# Fitting a nanobody to a peptidoglycan binding-like domain-containing protein

Let's begin with an arginine. It sits in a loop of our target, a peptidoglycan binding-like domain-containing protein, and the nanobody's CDR3 rests against it.

Here is the target: MRKNTLPHRVTAAMAAGLLLAALPASAHASSPAPGPADPPASIPAAAGRTGAPAATAASETSGTADAFNGLDALDSRGLRVFQQRHGLPPTGRVDPATARLLTAATDGERHALFIEPSDLGPDQLANARTVIGVGKGADIPVRGQVIALMTAMQESTFVNHTIPVDNDSLGVFQQRPSMGWGTPEQITHVPTSAKSFYGVADFGRNPGLLQIDGWESMDAGRACQAVQRSARPDRYARWEAFARDLLEQEGPSVDPVG

And here is the starting nanobody: EVQLQASGGGLVQAGGSLRLSCAASGSTFTFNTMAWYRQSPGKERELVAKSLGSHKIYADSVKGRFTISNDAAKNTVDLQMNSLKPEDTAVYYCNARLFYYDGGGPGALDVWGQGTQVTVSS

The predicted pose of the binder on its target:
């Protein structure tokens, strides 16, 4: 028999004008989703592609533009997105203002600028293609698919963890059965887990992307966080350029998954 | 108690049309998701169409023929079924979901209506 009634305290709160259906940040944020992880060491550093020396000149406060020269020679989407997110013109060139921001960035933010879709192994790429395919099957706009790819990249680097890594977190989205994301079997089945992330699944107690008000116009990194409610909300945005590149590269050949 | 009331089923000739309607009662809140499912004898229940705010999802077998629409003011969801085929014969169920949090963590209200029979004769 399916439950058609709200718990008494939820009903009382609604009668008093306190709607508990919203996602109260304090209650959900206090139960850690696994903190977003940097990519595992198995993804090669991109240092050879830049040709630039390590930021050895970073000990000086002003002279770091040359330490990042190889980055602007790539004319990468990553650098333009980084600039745009920090309120700079998205030129793709390392000018003095950009160099100051790169010096102030975390190691993880800088590292993400050098990771390309070709750095994914075959199993990781297959999982990424499945996330794309589920998005297509649910008619999720490209922006929604980018958000899903950013999230899975940050959470697991598209590794489908079938054994808990942090608390009871599992799968490519590192979601916890104990937090209402579904059974371990549902979470570690990449197509099913992707449906849950997008908010098109028929199970679970957590809203997915399509239930997040304003997600289409929201900052993509904040949209990732709104679904995942992680302890490290600032770690998703670094993957936006990577996710867009990945979707552009793989998307045309991915069939919808029903 | 929240209840979903489905209506609009019946007997129709192949090629014809029907409009199913589902209304929520016992609540003033807007559901996050409203959907239509169907079940033929001996088969598992399958999704027909789902409305998630302005976003709509359709089963491949009904795309182009069925249209889901919702009216938040009336708290209703309708399914316009055109170009009906005998294969569309099934009991149709509406479903609504609302997500909430309380002191016990995340939860979902998941409400099912009684089925309404749709029969498409050849």
């Amino acid at each position: 028999m399916r439950k058609n009634t709200l718990p008494h305290r939820v009903t009382a709160a609604m009668a008093a004008g306190l709607l508990l259906a919203a996602l109260p940040a304090s209650a959900h944020a206090s139960s850690p989703a696994p903190g977003p992880a940097d990519p595992p060491a198995s993804i090669p550093a991109a240092a050879g592609r830049t040709g630039a020396p390590a930021a050895t000149a970073a000990s000086e406060t002003s002279g770091t533009a040359d330490a990042f020269n190889g980055l602007d020679a790539l004319d990468s989407r990553g650098l333009r997105v980084f600039q745009q997110r920090h309120g700079l013109p998205p030129t793709g060139r390392v000018d003095p203002a950009t160099a100051r921001l790169l010096t102030a960035a975390t190691d993880g933010e800088r590292h993400a600028l050098f990771i390309e879709p070709s750095d994914l192994g075959p199993d990781q790429l297959a999982n990424a293609r499945t996330v794309i395919g589920v998005g297509k099957g649910a008619d999720i706009p490209v922006r929604g698919q980018v958000i899903a790819l950013m999230t899975a990249m940050q959470e697991s680097t598209f590794v489908n963890h079938t054994i808990p890594v942090d608390n009871d977190s599992l799968g490519v989205f590192q979601q916890r059965p104990s937090m209402g994301w579904g059974t371990p079997e549902q979470i570690t089945h990449v197509p099913t887990s992707a449906k849950s992330f997008y908010g098109v699944a028929d199970f679970g107690r957590n809203p997915g992307l399509l239930q997040i008000d304003g997600w289409e116009s929201m900052d993509a990194g904040r949209a990732c966080q709104a679904v995942q409610r992680s302890a490290r909300p600032d770690r998703y945005a670094r993957w936006e350029a990577f996710a867009r590149d990945l979707l552009e590269q793989e998307g045309p050949s991915v069939d919808p998954v029903g | 108690e929240v209840q979903l009331q489905a209506s609009g089923g019946g007997l129709v000739q192949a090629g014809g049309s029907l409009r199913l309607s589902c209304a929520a009662s016992g609540s003033t809140f807007t559901f996050n998701t409203m959907a239509w499912y169907r079940q033929s004898p001996g088969k598992e229940r399958e999704l027909v169409a789902k409305s998630l705010g302005s976003h709509k999802i359709y089963a491949d077998s009904v795309k182009g023929r069925f249209t889901i629409s919702n009216d938040a003011a009336k708290n209703t969801v309708d399914l316009q079924m055109n170009s009906l085929k005998p294969e569309d014969t099934a009991v149709y169920y509406c479903n609504a979901r609302l997500f909430y949090y309380d002191g016990g963590g995340p939860g979902a209200l998941d409400v099912w209506g009684q089925g309404t029979q749709v029969t498409v004769s050849s």

That arginine is R205, with both chains numbered sequentially rather than by an antibody convention. Every substitution is in the binder. All structures and effects on binding come from computation, not experiment.

## CDR2 and its hydrophobic neighbors

The model suggests that L52V with A108V leaves affinity higher than before. In CDR2, V52 keeps the target's L210 and adds Q211. In CDR3, V108 rests against the target's R205, which alanine only grazed, plausibly covering the arginine's hydrocarbon stem. We keep both.

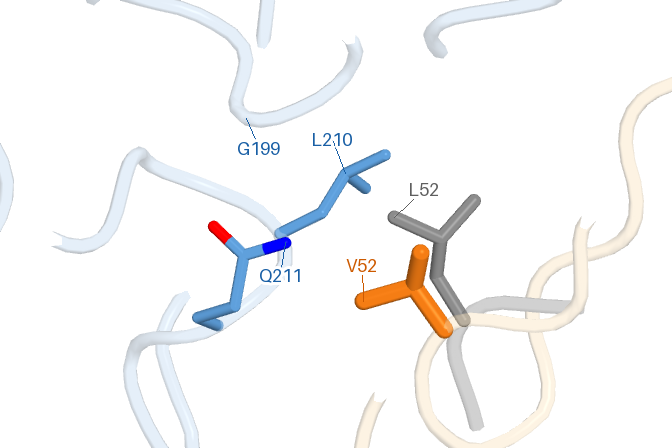
L52V beside target G199, L210 and Q211, with the old side chain gray, the new one orange and target residues blue. These views use one predicted model apiece and draw its polar contacts as dashes; the description keeps to bonds found in a majority of the models.

As a result of V52I and I57L, predicted affinity is gained. Both CDR2 positions keep their target partners: L210 and Q211 for 52, A138 and V200 for 57. Meanwhile the binder's H55 reaches target I140, and its P106 reaches M179, suggesting a snugger fit. These carry forward too.

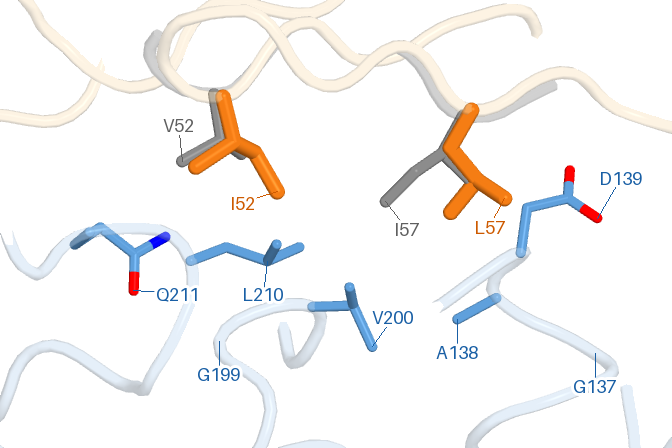
V52I and I57L among target A138, V200, L210 and Q211.

Next come I52S and P106L, and the computed call is strongly unfavorable. Small, polar serine lets go of target L210 and Q211. In CDR3, L106 leaves target M179, R205 and N206 for I115 as the binder shifts. Lost packing or lost proline rigidity could be responsible, and we keep neither substitution.

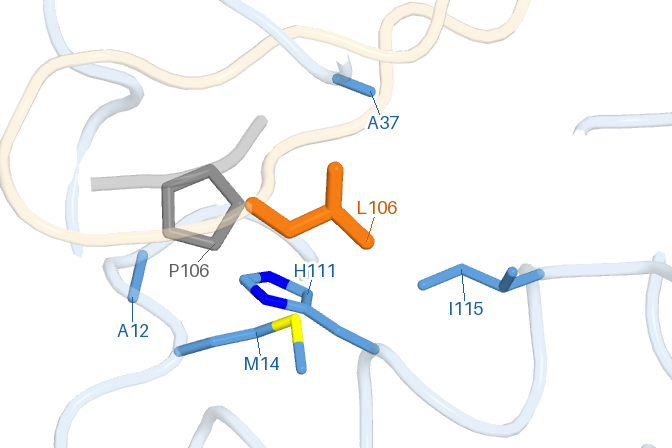
P106L near target M14, H111 and I115, with the old binder laid onto the new pose.

## CDR3 and the target's N-terminal stretch

L57N with L109Y, compared with the best design so far, is predicted to reduce affinity sharply. The binder's L57 lay against target A138 and V200, and its L109, in CDR3, against L6. The variant cannot be placed reliably, so no new contacts explain the drop. Both leucines stay.

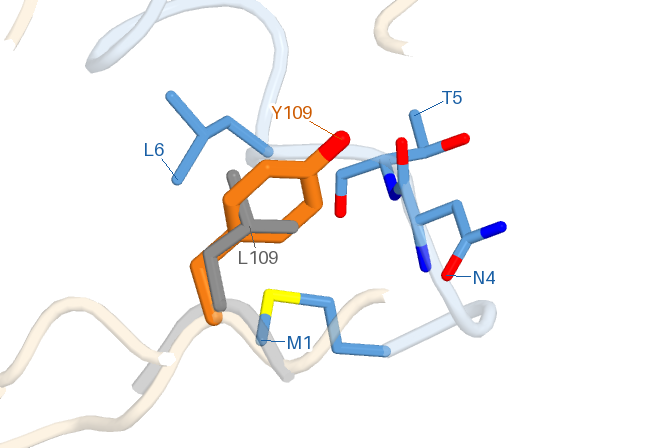
L109Y laid onto the earlier design's pose, near target N4, T5 and L6.

The model suggests that G104K with G107L leaves affinity about where it was. These CDR3 glycines only brushed target R9 and R205, respectively. Lysine finds no lasting partner and leucine still just skims R205, so although the binder shifts, the added side chains seem to offer little. We keep the glycines.

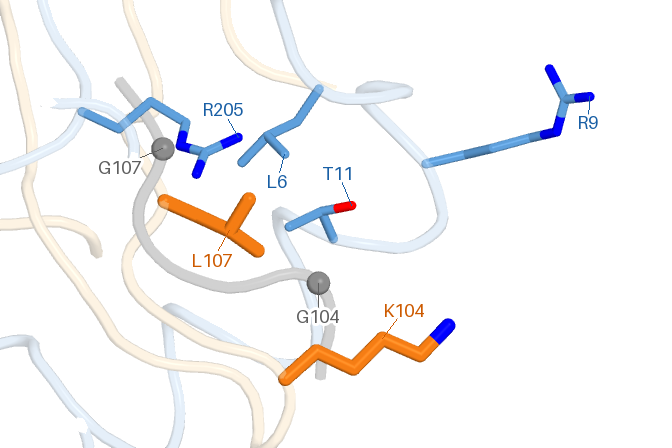
G107L and G104K with target L6, R9, T11 and R205.

With K50G and L109G, much of the predicted affinity is lost. In CDR2, K50 donated a hydrogen bond to the target's V200 backbone, while binder L109 covered target L6. Glycine has no side chain for either job, and no dependable pose emerges. We set this variant aside.

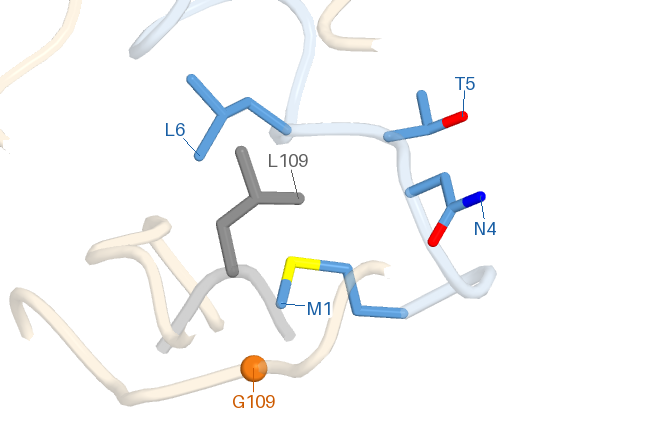
L109G laid onto the earlier design's pose, beside target M1, N4, T5 and L6.

For Y100W with V108I, both in CDR3, the predicted effect on binding is unfavorable. I108 still meets target R205, but tryptophan gives up tyrosine's hold on target L6, P7 and V10. Perhaps that patch suits tyrosine's particular shape. Neither substitution stays.

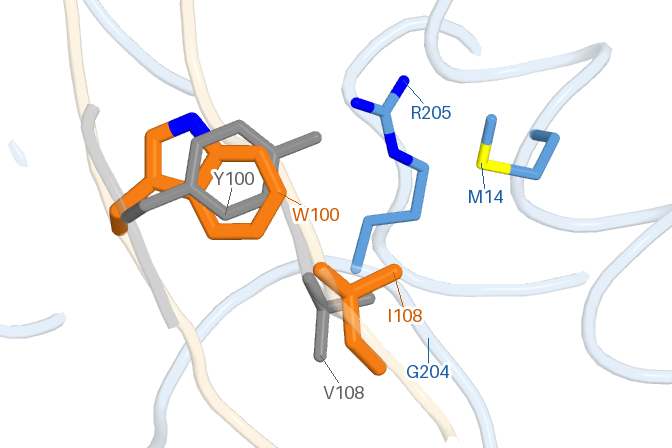
Y100W and V108I with target M14, G204 and R205, the old binder laid onto the new pose.

N32H with D102E is predicted to enhance affinity over the best design so far. In CDR1, histidine sits against target Q211, as asparagine did. In CDR3, glutamate keeps the salt bridge to target R9 and also touches P7. Its extra methylene may supply useful reach, though we cannot divide the credit. Both carry forward.

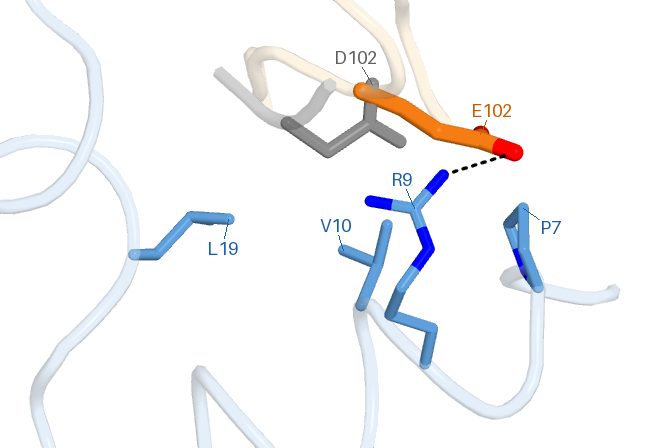
D102E beside target P7, R9, V10 and L19.

The model suggests that L57I with Y100N leaves affinity lower than before. I57 holds target V200 but loses A138, and N100 releases target L6, P7 and V10, probably for want of a broad ring. The binder shifts, and its framework V2 loses a backbone hydrogen bond to target N4. We drop the pair.

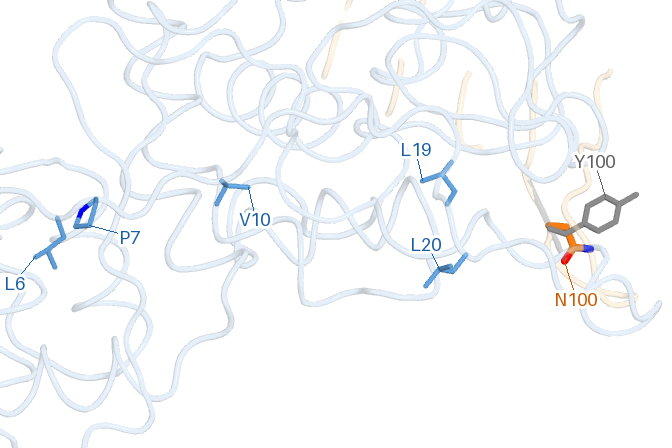
Y100N near target L6, P7 and V10.

## Around the target's V200 to Q211 segment

As a result of K50F and Y101W, computed affinity falls steeply. Phenylalanine cannot supply lysine's hydrogen bond to target V200, and tryptophan may crowd the spot where CDR3's Y101 met target L20, L23 and R229. Without a trustworthy pose, these remain guesses. Neither is kept.

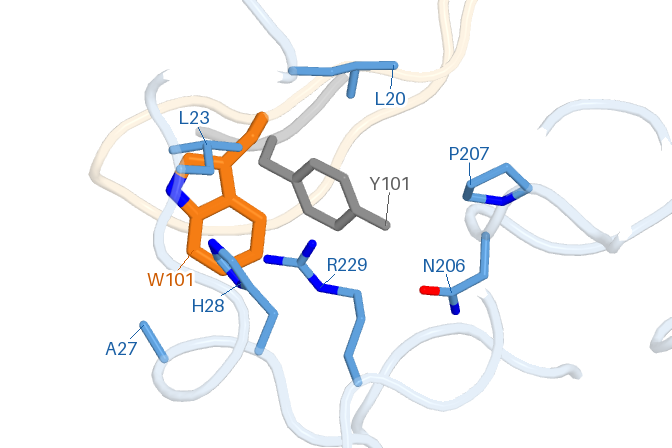
Y101W laid onto the earlier design's pose, among target L20, L23 and R229.

Now take R97M with E102V: the modelled verdict is strongly unfavorable. In CDR3, R97 hydrogen-bonded to the target backbone at A201 and G204, while E102 paired with target R9. Nonpolar side chains can do neither, which may be why the variant has no clear placement. Both charged residues stay.

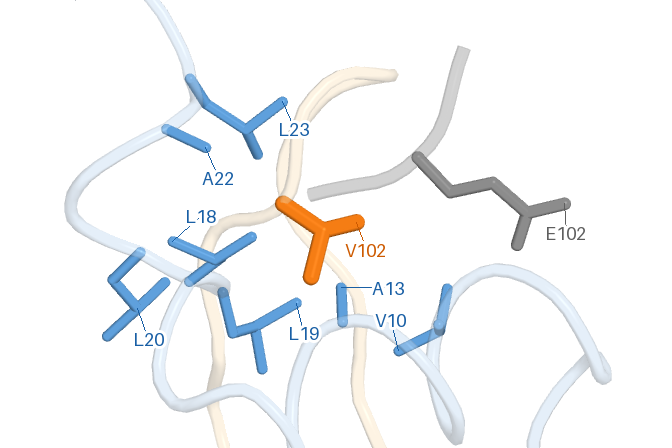
E102V laid onto the earlier design's pose, near target V10, A13 and L19.

H32R with R97A, against the best design so far, is expected to reduce affinity greatly. R32 gains a salt bridge to target D213 and a hydrogen bond to the L210 backbone. But A97 loses target A201, D202 and G204, and binder K50 loses its bond to target V200. The new contacts apparently cannot compensate, so we discard both substitutions.

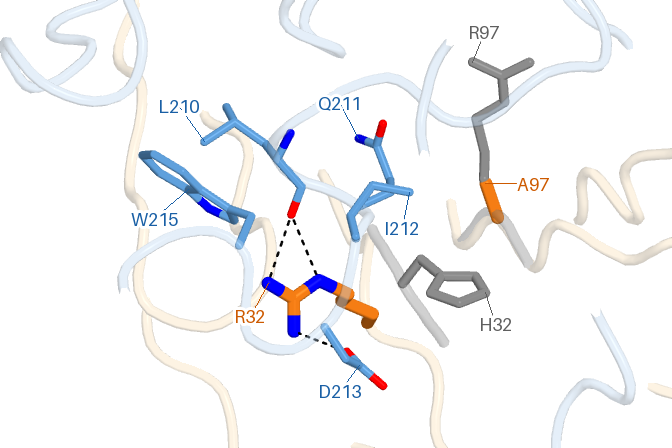
H32R and R97A with target L210, Q211 and D213, the old binder laid onto the new pose.

The model suggests that L57Y with E102Q lowers affinity. The bulkier Y57 keeps target A138 but loses V200. Q102 touches target R9 and V10 and bonds to the R9 backbone, yet, being neutral, forms no salt bridge. Either loss could matter, and we keep neither substitution.

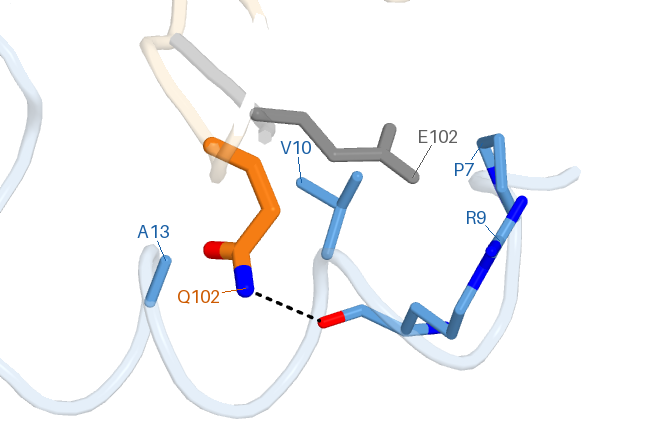
E102Q beside target P7, R9, V10 and A13.

With I52M and L98Y, predicted affinity is essentially neither gained nor lost. M52 retains target L210 and trades Q211 for V200, while Y98, in CDR3, keeps target L6 but loses M14. Enough nonpolar packing seems to survive, but we do not adopt the pair.

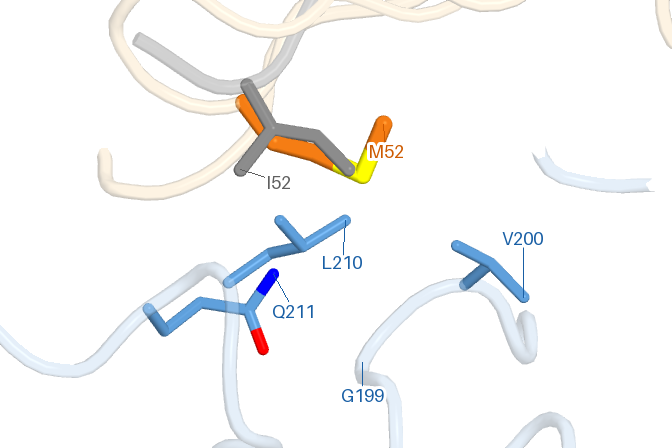
I52M among target G199, V200, L210 and Q211.

## The whole interface

The best design overall carries N32H, L52I, I57L, D102E and A108V. Its interface is confidently modelled, and it is predicted to bind far better than the starting nanobody.

Here is its sequence: EVQLQASGGGLVQAGGSLRLSCAASGSTFTFHTMAWYRQSPGKERELVAKSIGSHKLYADSVKGRFTISNDAAKNTVDLQMNSLKPEDTAVYYCNARLFYYEGGGPGVLDVWGQGTQVTVSS

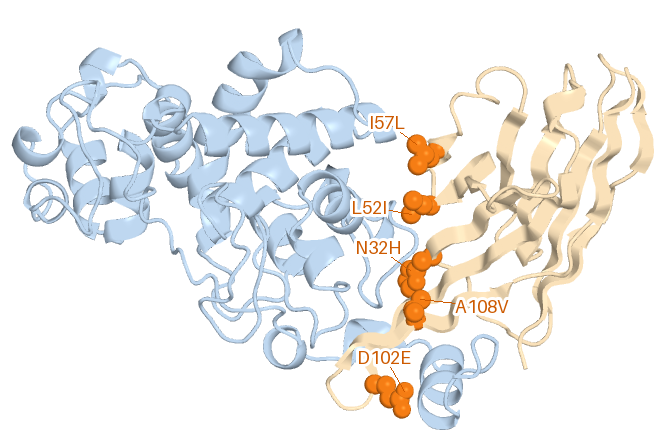
The final complex, with the target pale blue, the binder pale orange and side chains that differ from the start as orange spheres.

So what does this target want? Because the substitutions come in pairs, each preference is an inference. In the binder's CDR2, the predictions favor isoleucine or perhaps methionine at 52 against target L210, and leucine at 57 spanning target A138 and V200. In CDR1, they favor histidine at 32 beside target Q211. In CDR3, they favor tyrosines at 100 and 101 and leucine at 109 on the target's nonpolar N-terminal residues, with proline at 106 and valine at 108 against target R205.

For polar contacts, they favor the binder's K50 and R97 as hydrogen-bond donors to the target backbone, and glutamate at 102 facing target R9. They argue against removing those charges, putting small polar residues at the packing positions, or enlarging the tyrosines to tryptophan.